Designing a minibinder against a YdhG-like protein

Our target is a YdhG-like domain-containing protein from Bacillota, possibly just one domain of it: MEKRKWESVQEYLDAADEKEKPYLEKMRALIREELPDAEECISYNMPAYRRKKVLVYFAAGKNHLGFYPTPGPIEHYAEDLKEYHTSKGSVQFPYAKPLPEELIRKMIRYRAEEEK

We start from this 78-residue helical binder: GEEEEEEELHELAEQVLEAAEEGQTEEAMRLLEELYSIAKGSFPSAEESEEIFEKLMQALIEKDYDELIDLLIELEEQ

The predicted pose of the binder on its target:
């Protein structure tokens, strides 16, 4: 992913290289399906989805898709996430593996319920 | 009110990252101190707020922007 200031998620995705793009497109689709009413925007120079506040973020890393659902979902699903690299508020999904789509949906729904 | 304060917090956090990435380390540190002064009251204890502030400052000094983003998001969620 080239480094510059993004003005939209579509612009961000259009700039993705071939290894990143399928993961970015899938993550965008999952979030839009689970949060159809959230505003798609750029925050911290990353794709982000907000209602009153940003609920989730994601970004392409060098060898992984970074997902930032904030600390609640990471803590709640810690057992399911034990095979992934996590921080307090984020998880890395390596490009070497398919995205765990149902787990991602669960984290998105958990975050949305946390902030309703 | 509370919504305006949350928006101020978020905008300031984004300014910290922007200044840091542009190489304006002293400005980013000043903005981070301002951000902390607003956010620290949301923590259960001074020890917890000081711990995250120290981590934020270290990430900024080390230019670890991925860690800086993680910590800024954590700070906003307090």
């Amino acid at each position: 992913m080239e480094k510059r200031k993004w003005e939209s998620v579509q612009e961000y995705l259009d700039a993705a290289d071939e290894k990143e793009k399928p993961y970015l497109e899938k993550m965008r689709a999952l979030i839009r399906e689970e949060l159809p009413d959230a505003e798609e925007c750029i925050s911290y120079n990353m794709p982000a989805y907000r209602r009153k506040k940003v609920l989730v973020y994601f970004a392409a890393g060098k060898n992984h898709l970074g997902f930032y659902p904030t600390p609640g979902p990471i803590e709640h699903y810690a057992e399911d996430l034990k095979e992934y690299h996590t921080s307090k508020g984020s998880v890395q999904f390596p490009y070497a593996k398919p995205l765990p789509e149902e787990l991602i949906r669960k984290m998105i729904r958990y975050r949305a319920e946390e902030e309703k | 009110g509370e919504e305006e304060e949350e928006e101020e917090l978020h905008e300031l956090a984004e300014q910290v990252l922007e200044a840091a990435e542009e190489g304006q380390t002293e400005e980013a540190m000043r903005l981070l101190e301002e951000l902390y002064s607003i956010a620290k009251g949301s923590f259960p204890s001074a020890e917890e707020s000081e711990e995250i502030f120290e981590k934020l400052m270290q990430a900024l000094i080390e230019k670890d922007y991925d860690e800086l983003i993680d910590l800024l998001i954590e700070l906003e969620e307090q």

Binder helices 1 and 4 meet the target around its loop residue Tyr44. Helix 1 also reaches the target's Ser43 and Lys5, while helix 4 runs past Tyr57, Tyr68, the loop from Ser87 to Ser90, and the basic Lys53 and Arg111. Every structure and binding outcome here is computed, and none is measured. Each trial makes one change to the working design, our best so far.

1. D66P: predicted binding improves over the starting design. Neither aspartate nor proline makes steady contact with the target, so the interface offers no explanation. The position lies near the start of binder helix 4, where a proline may help fix the backbone. Pro66 joins the working design.

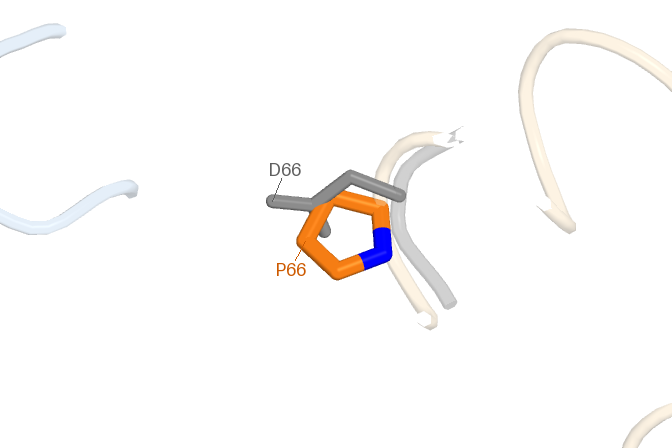
D66P, with no target residue near enough to draw; in these close-ups the old side chain is gray, the new one orange and target residues blue. Here and below, any dashes link polar atoms that lie close in one sampled model; only those that persist from model to model count as bonds in the text.

2. The E77M variant is greatly impaired in predicted binding. Glu77, on helix 4, forms salt bridges with the target's Lys53 and Arg111 and rests against Thr70 and Pro71. Methionine keeps the packing but loses both bridges. Those attractions apparently outweigh any repulsion from the target's nearby Glu115, and we keep the glutamate.

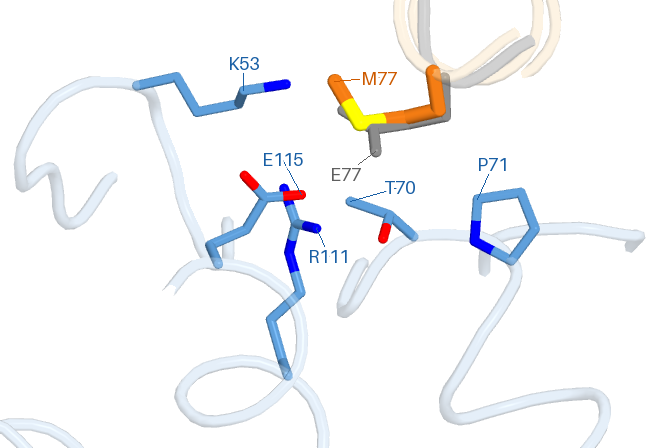
E77M with target Lys53, Thr70, Pro71, Arg111 and Glu115.

3. E74R renders the binder far less potent in the model. Glu74, also on helix 4, lies against the target's Lys88 and pairs with its charge. Arginine still touches that lysine, but now positive faces positive, a likely source of the damage. Binder Asp70 also loses its hydrogen bond to target Ser90, and binder Ile73 its contact with Thr70. Glu74 stays.

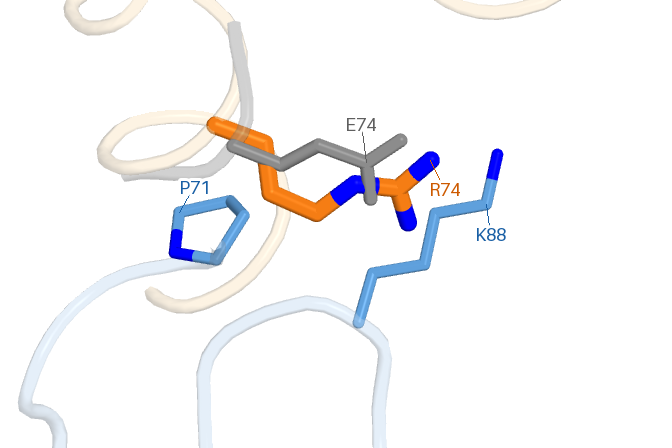
E74R with target Pro71 and Lys88.

4. With A13E, the binder is predicted to hold the target much less firmly. Ala13, on helix 1, sits against the target's Tyr44. The glutamate variant has no reliably modelled pose, so we cannot read its contacts. Plausibly, a larger, charged side chain does not fit beside the ring. We keep the alanine.

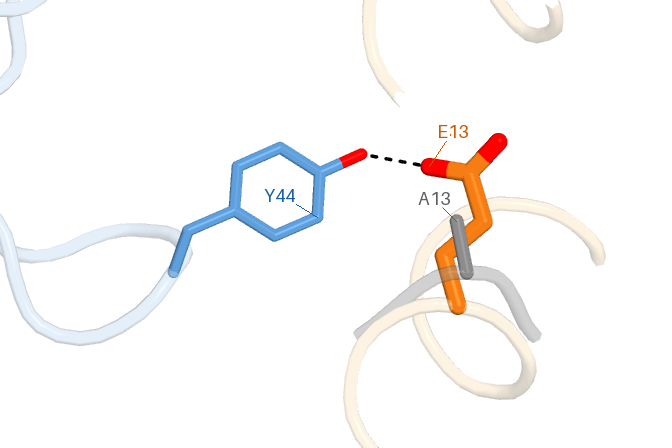
A13E with target Tyr44.

5. Predicted affinity for the E14R variant goes down sharply. Glu14, on helix 1, lies against the target's Ser43 and Tyr44, and hydrogen bonds to both the serine and the tyrosine's backbone. Arginine, a donor where glutamate is an acceptor, makes neither bond and only grazes Tyr44. We drop the change.

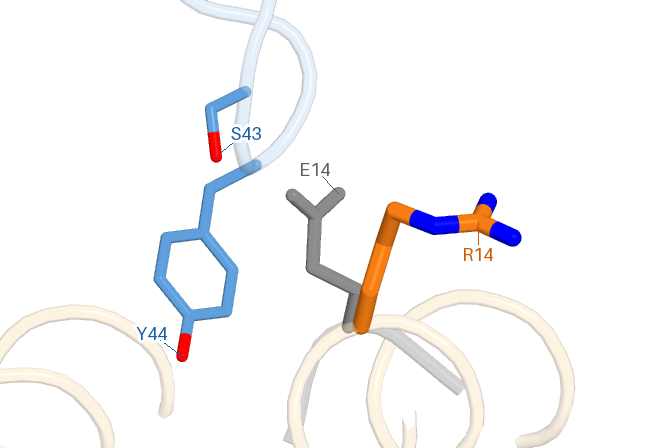
E14R with target Ser43 and Tyr44.

6. E14L: computed binding deteriorates badly versus the working design. Leucine does lean on the target's Tyr44, but its side chain cannot form hydrogen bonds, and the contact with Ser43 disappears. Hydrophobic packing seems a poor trade for the bonds of Glu14, which remains.

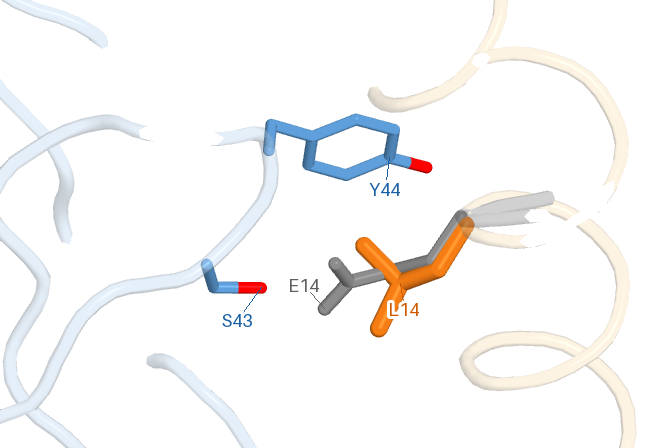
E14L with target Ser43 and Tyr44.

7. The I73V variant is strongly impaired in the prediction. Ile73, on helix 4, nestles among the target's Tyr44, Tyr57, Tyr68 and Thr70. Valine, one carbon smaller, keeps the others but no longer reaches Tyr68. This aromatic pocket probably needs filling, so we retain isoleucine.

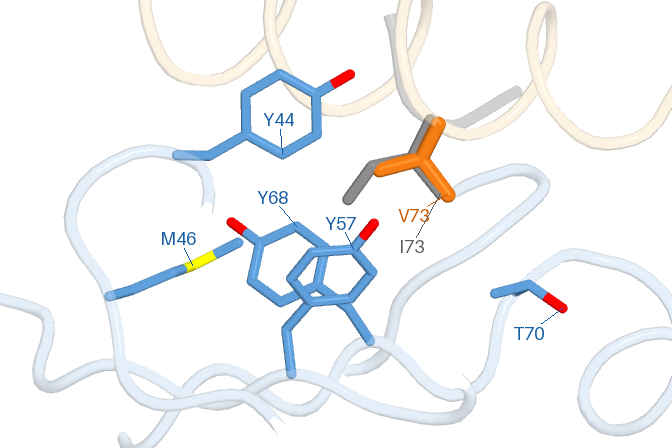
I73V with target Tyr44, Met46, Tyr57, Tyr68 and Thr70.

8. L72E makes the binder a much weaker predicted partner. Leu72 presses on the target's Tyr44 from helix 4. Glutamate still touches the ring, but the binder's neighboring Ile73 loses Tyr68. A charge in this nonpolar cluster is probably costly to bury and may disturb the packing around it. Leucine stays.

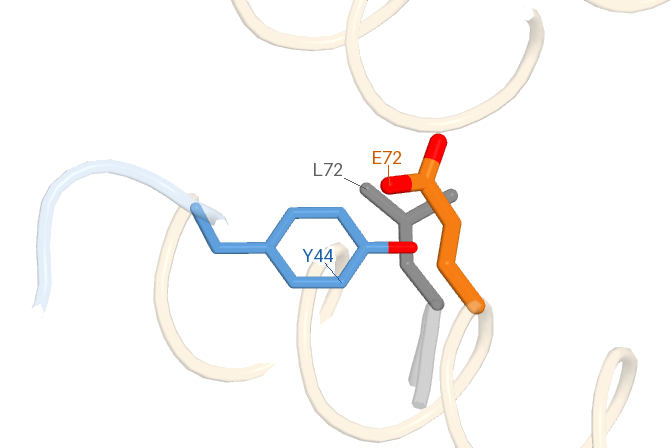
L72E with target Tyr44.

9. With E14W, the modelled binder holds the target far less firmly. Tryptophan spreads over the target's Tyr44 and Asn45, but gives up Ser43 and both of the glutamate's hydrogen bonds. Extra surface does not appear to replace them, and we discard the change.

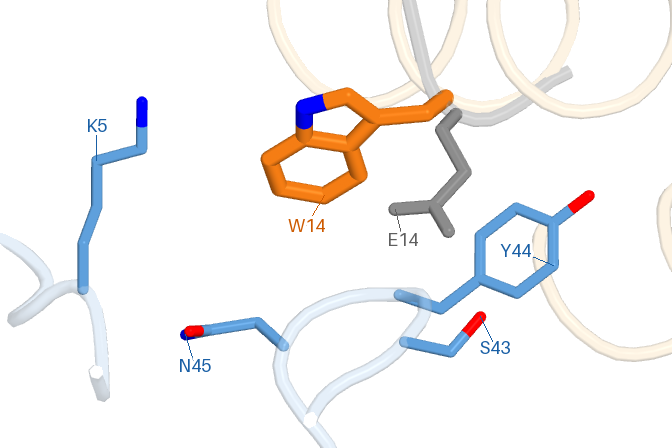
E14W with target Lys5, Ser43, Tyr44 and Asn45.

10. Predicted affinity for the E14D variant falls steeply. Aspartate preserves the charge and the hydrogen bond to the target's Tyr44 backbone. Being shorter, however, it loses the packing and the bond to Ser43. Every replacement we have seen here loses Ser43, which suggests that reach matters along with chemistry. We keep Glu14.

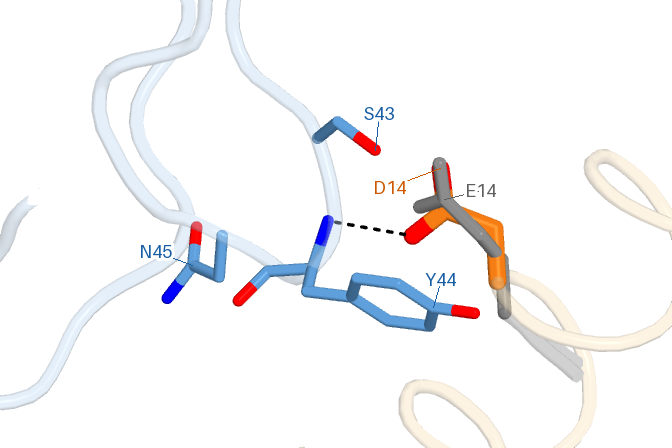
E14D with target Ser43, Tyr44 and Asn45.

11. L17V: modelled binding improves over the working design. Leucine and valine both rest against the target's Tyr44 from helix 1, so the contacts do not explain the gain. Perhaps the smaller side chain lets the ring settle more comfortably while keeping its surroundings nonpolar. We carry Val17 forward alongside Pro66.

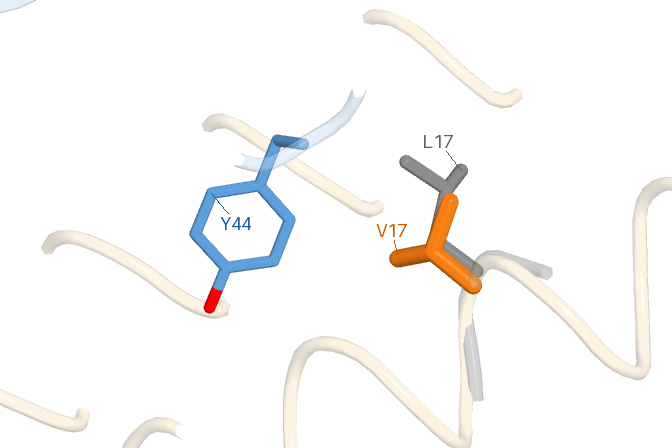
L17V with target Tyr44.

12. The E74R variant, now with Val17 present, is severely impaired in predicted binding. Arginine again replaces a salt bridge to the target's Lys88 with a meeting of like charges. The secondary loss differs this time, as binder Glu3 parts from target Lys52, so the charge reversal looks like the common cause. We reject it.

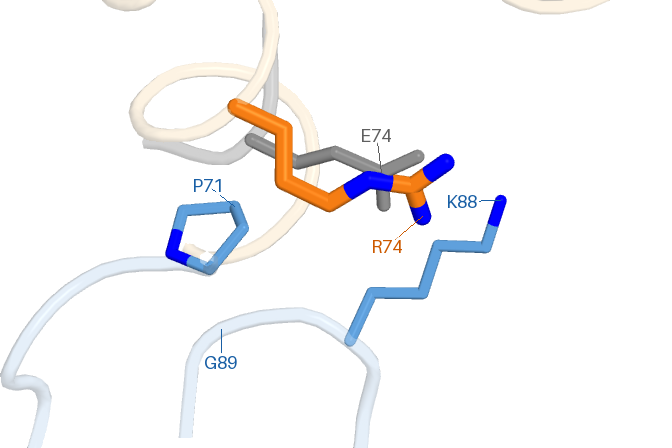
E74R with target Pro71, Lys88 and Gly89.

13. E18Y renders the binder far less potent in the prediction. Glu18, on helix 1, forms a salt bridge with the target's Lys5. Tyrosine lies along that lysine but offers no countercharge, which probably accounts for the drop. Binder Glu3 also loses touch with target Lys52. Glu18 remains.

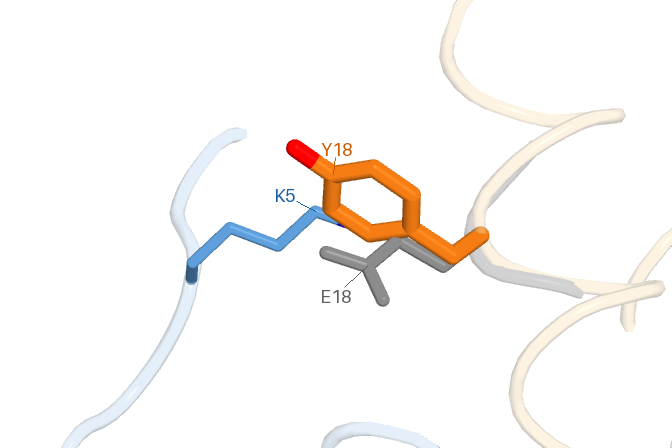
E18Y with target Lys5.

14. With E76Q, the binder is expected to grip the target much less firmly. Glu76, on helix 4, hydrogen bonds to the target's Tyr44, and so does glutamine, although binder Ile73 slips off that ring. A neutral amide may be a weaker partner for the tyrosine than a carboxylate, leaving it less well positioned. We stay with glutamate.

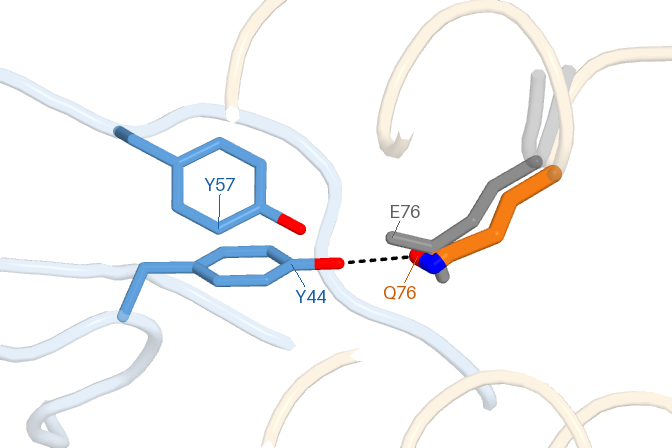
E76Q with target Tyr44 and Tyr57.

15. Predicted affinity for the I69K variant goes up. Ile69, on helix 4, simply touches the target's Tyr44. Lysine keeps that contact, extends to Met46 and hydrogen bonds to the Tyr44 backbone. Its long nonpolar stem and donor tip seem to suit both jobs. Elsewhere, binder Glu21 gains a hydrogen bond to target Asn45, while binder Glu3 leaves Lys52, a contact that is apparently expendable. Lys69 enters the working design.

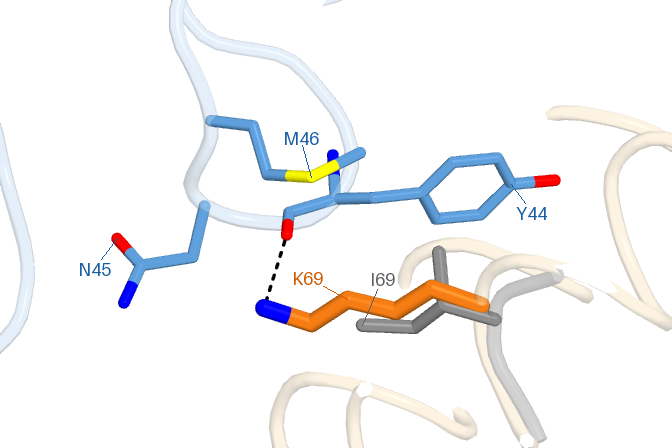
I69K with target Tyr44, Asn45 and Met46.

16. E74R, with Lys69 in place: predicted binding deteriorates sharply. In this working design Glu74 touches the target's Lys88 without a salt bridge, so repulsion from arginine may be harmful in itself. Arginine also takes up contact with target Pro71, which binder Glu77 loses, and binder Asp70 trades its bond to Ser90 for one to the Gly89 backbone. We keep Glu74.

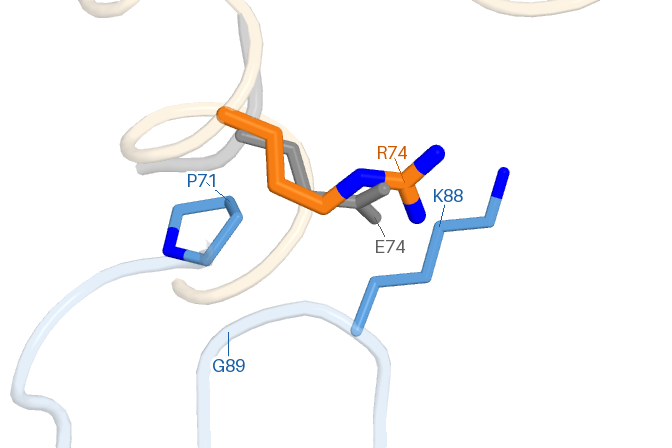
E74R with target Pro71, Lys88 and Gly89.

17. The Y65R variant is heavily impaired in computed binding. Neither side chain at this helix 4 position touches the target steadily, yet the binder's pose shifts. Direct contacts cannot explain this, though the tyrosine may support the binder's own fold. Tyr65 stays.

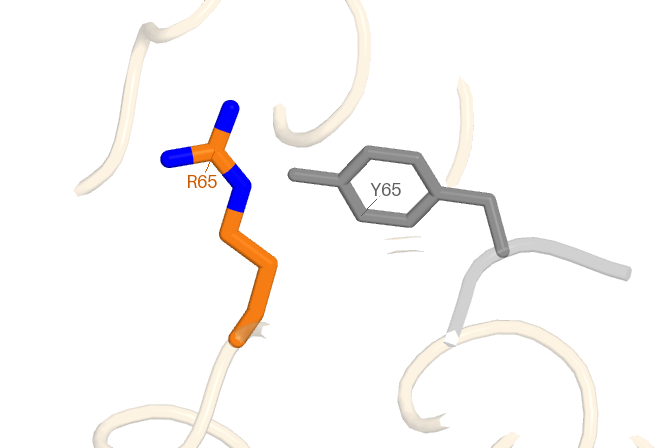
Y65R, with the old binder laid onto the new pose and no target residue near enough to draw.

Our best design carries L17V/D66P/I69K. It has a confidently modelled interface and is predicted to bind far better than the starting design: GEEEEEEELHELAEQVVEAAEEGQTEEAMRLLEELYSIAKGSFPSAEESEEIFEKLMQALIEKDYPELKDLLIELEEQ

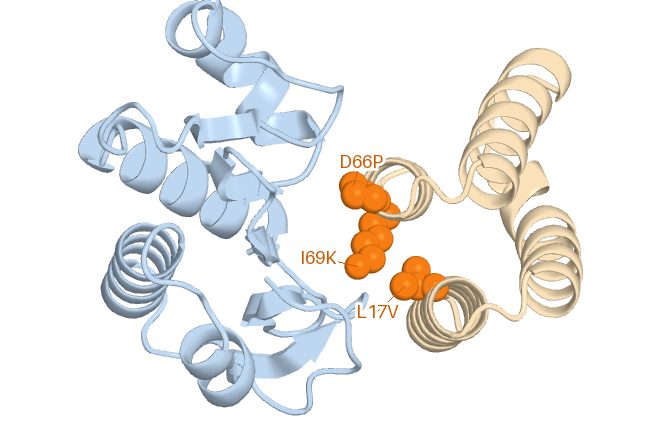
The final complex, with the target pale blue, the binder pale orange and side chains that differ from the start as orange spheres.

So what does this target want? The predictions favor a close, nonpolar fit around its Tyr44, with a small alanine at binder position 13, valine at 17 and leucine at 72. Isoleucine at 73 fills the space out to the target's Tyr57 and Tyr68.

Around that core, they favor hydrogen bonds of the right reach: binder Glu14 to target Ser43 and the Tyr44 backbone, Lys69 to that same residue's backbone, and Glu76 to Tyr44. Binder His10, Glu21 and Asp70 add further bonds, though we have not varied them. Opposite the target's basic residues, the models prefer glutamates, with Glu18 facing Lys5, Glu74 facing Lys88, and Glu77 facing Lys53 and Arg111. Away from the interface, they favor binder Pro66 and Tyr65.

The predictions argue against acids at binder positions 13 and 72, a shorter side chain at 14 or 73, a positive charge facing the target's Lys88, and trading the interface glutamates for neutral side chains, even ones that still touch the target.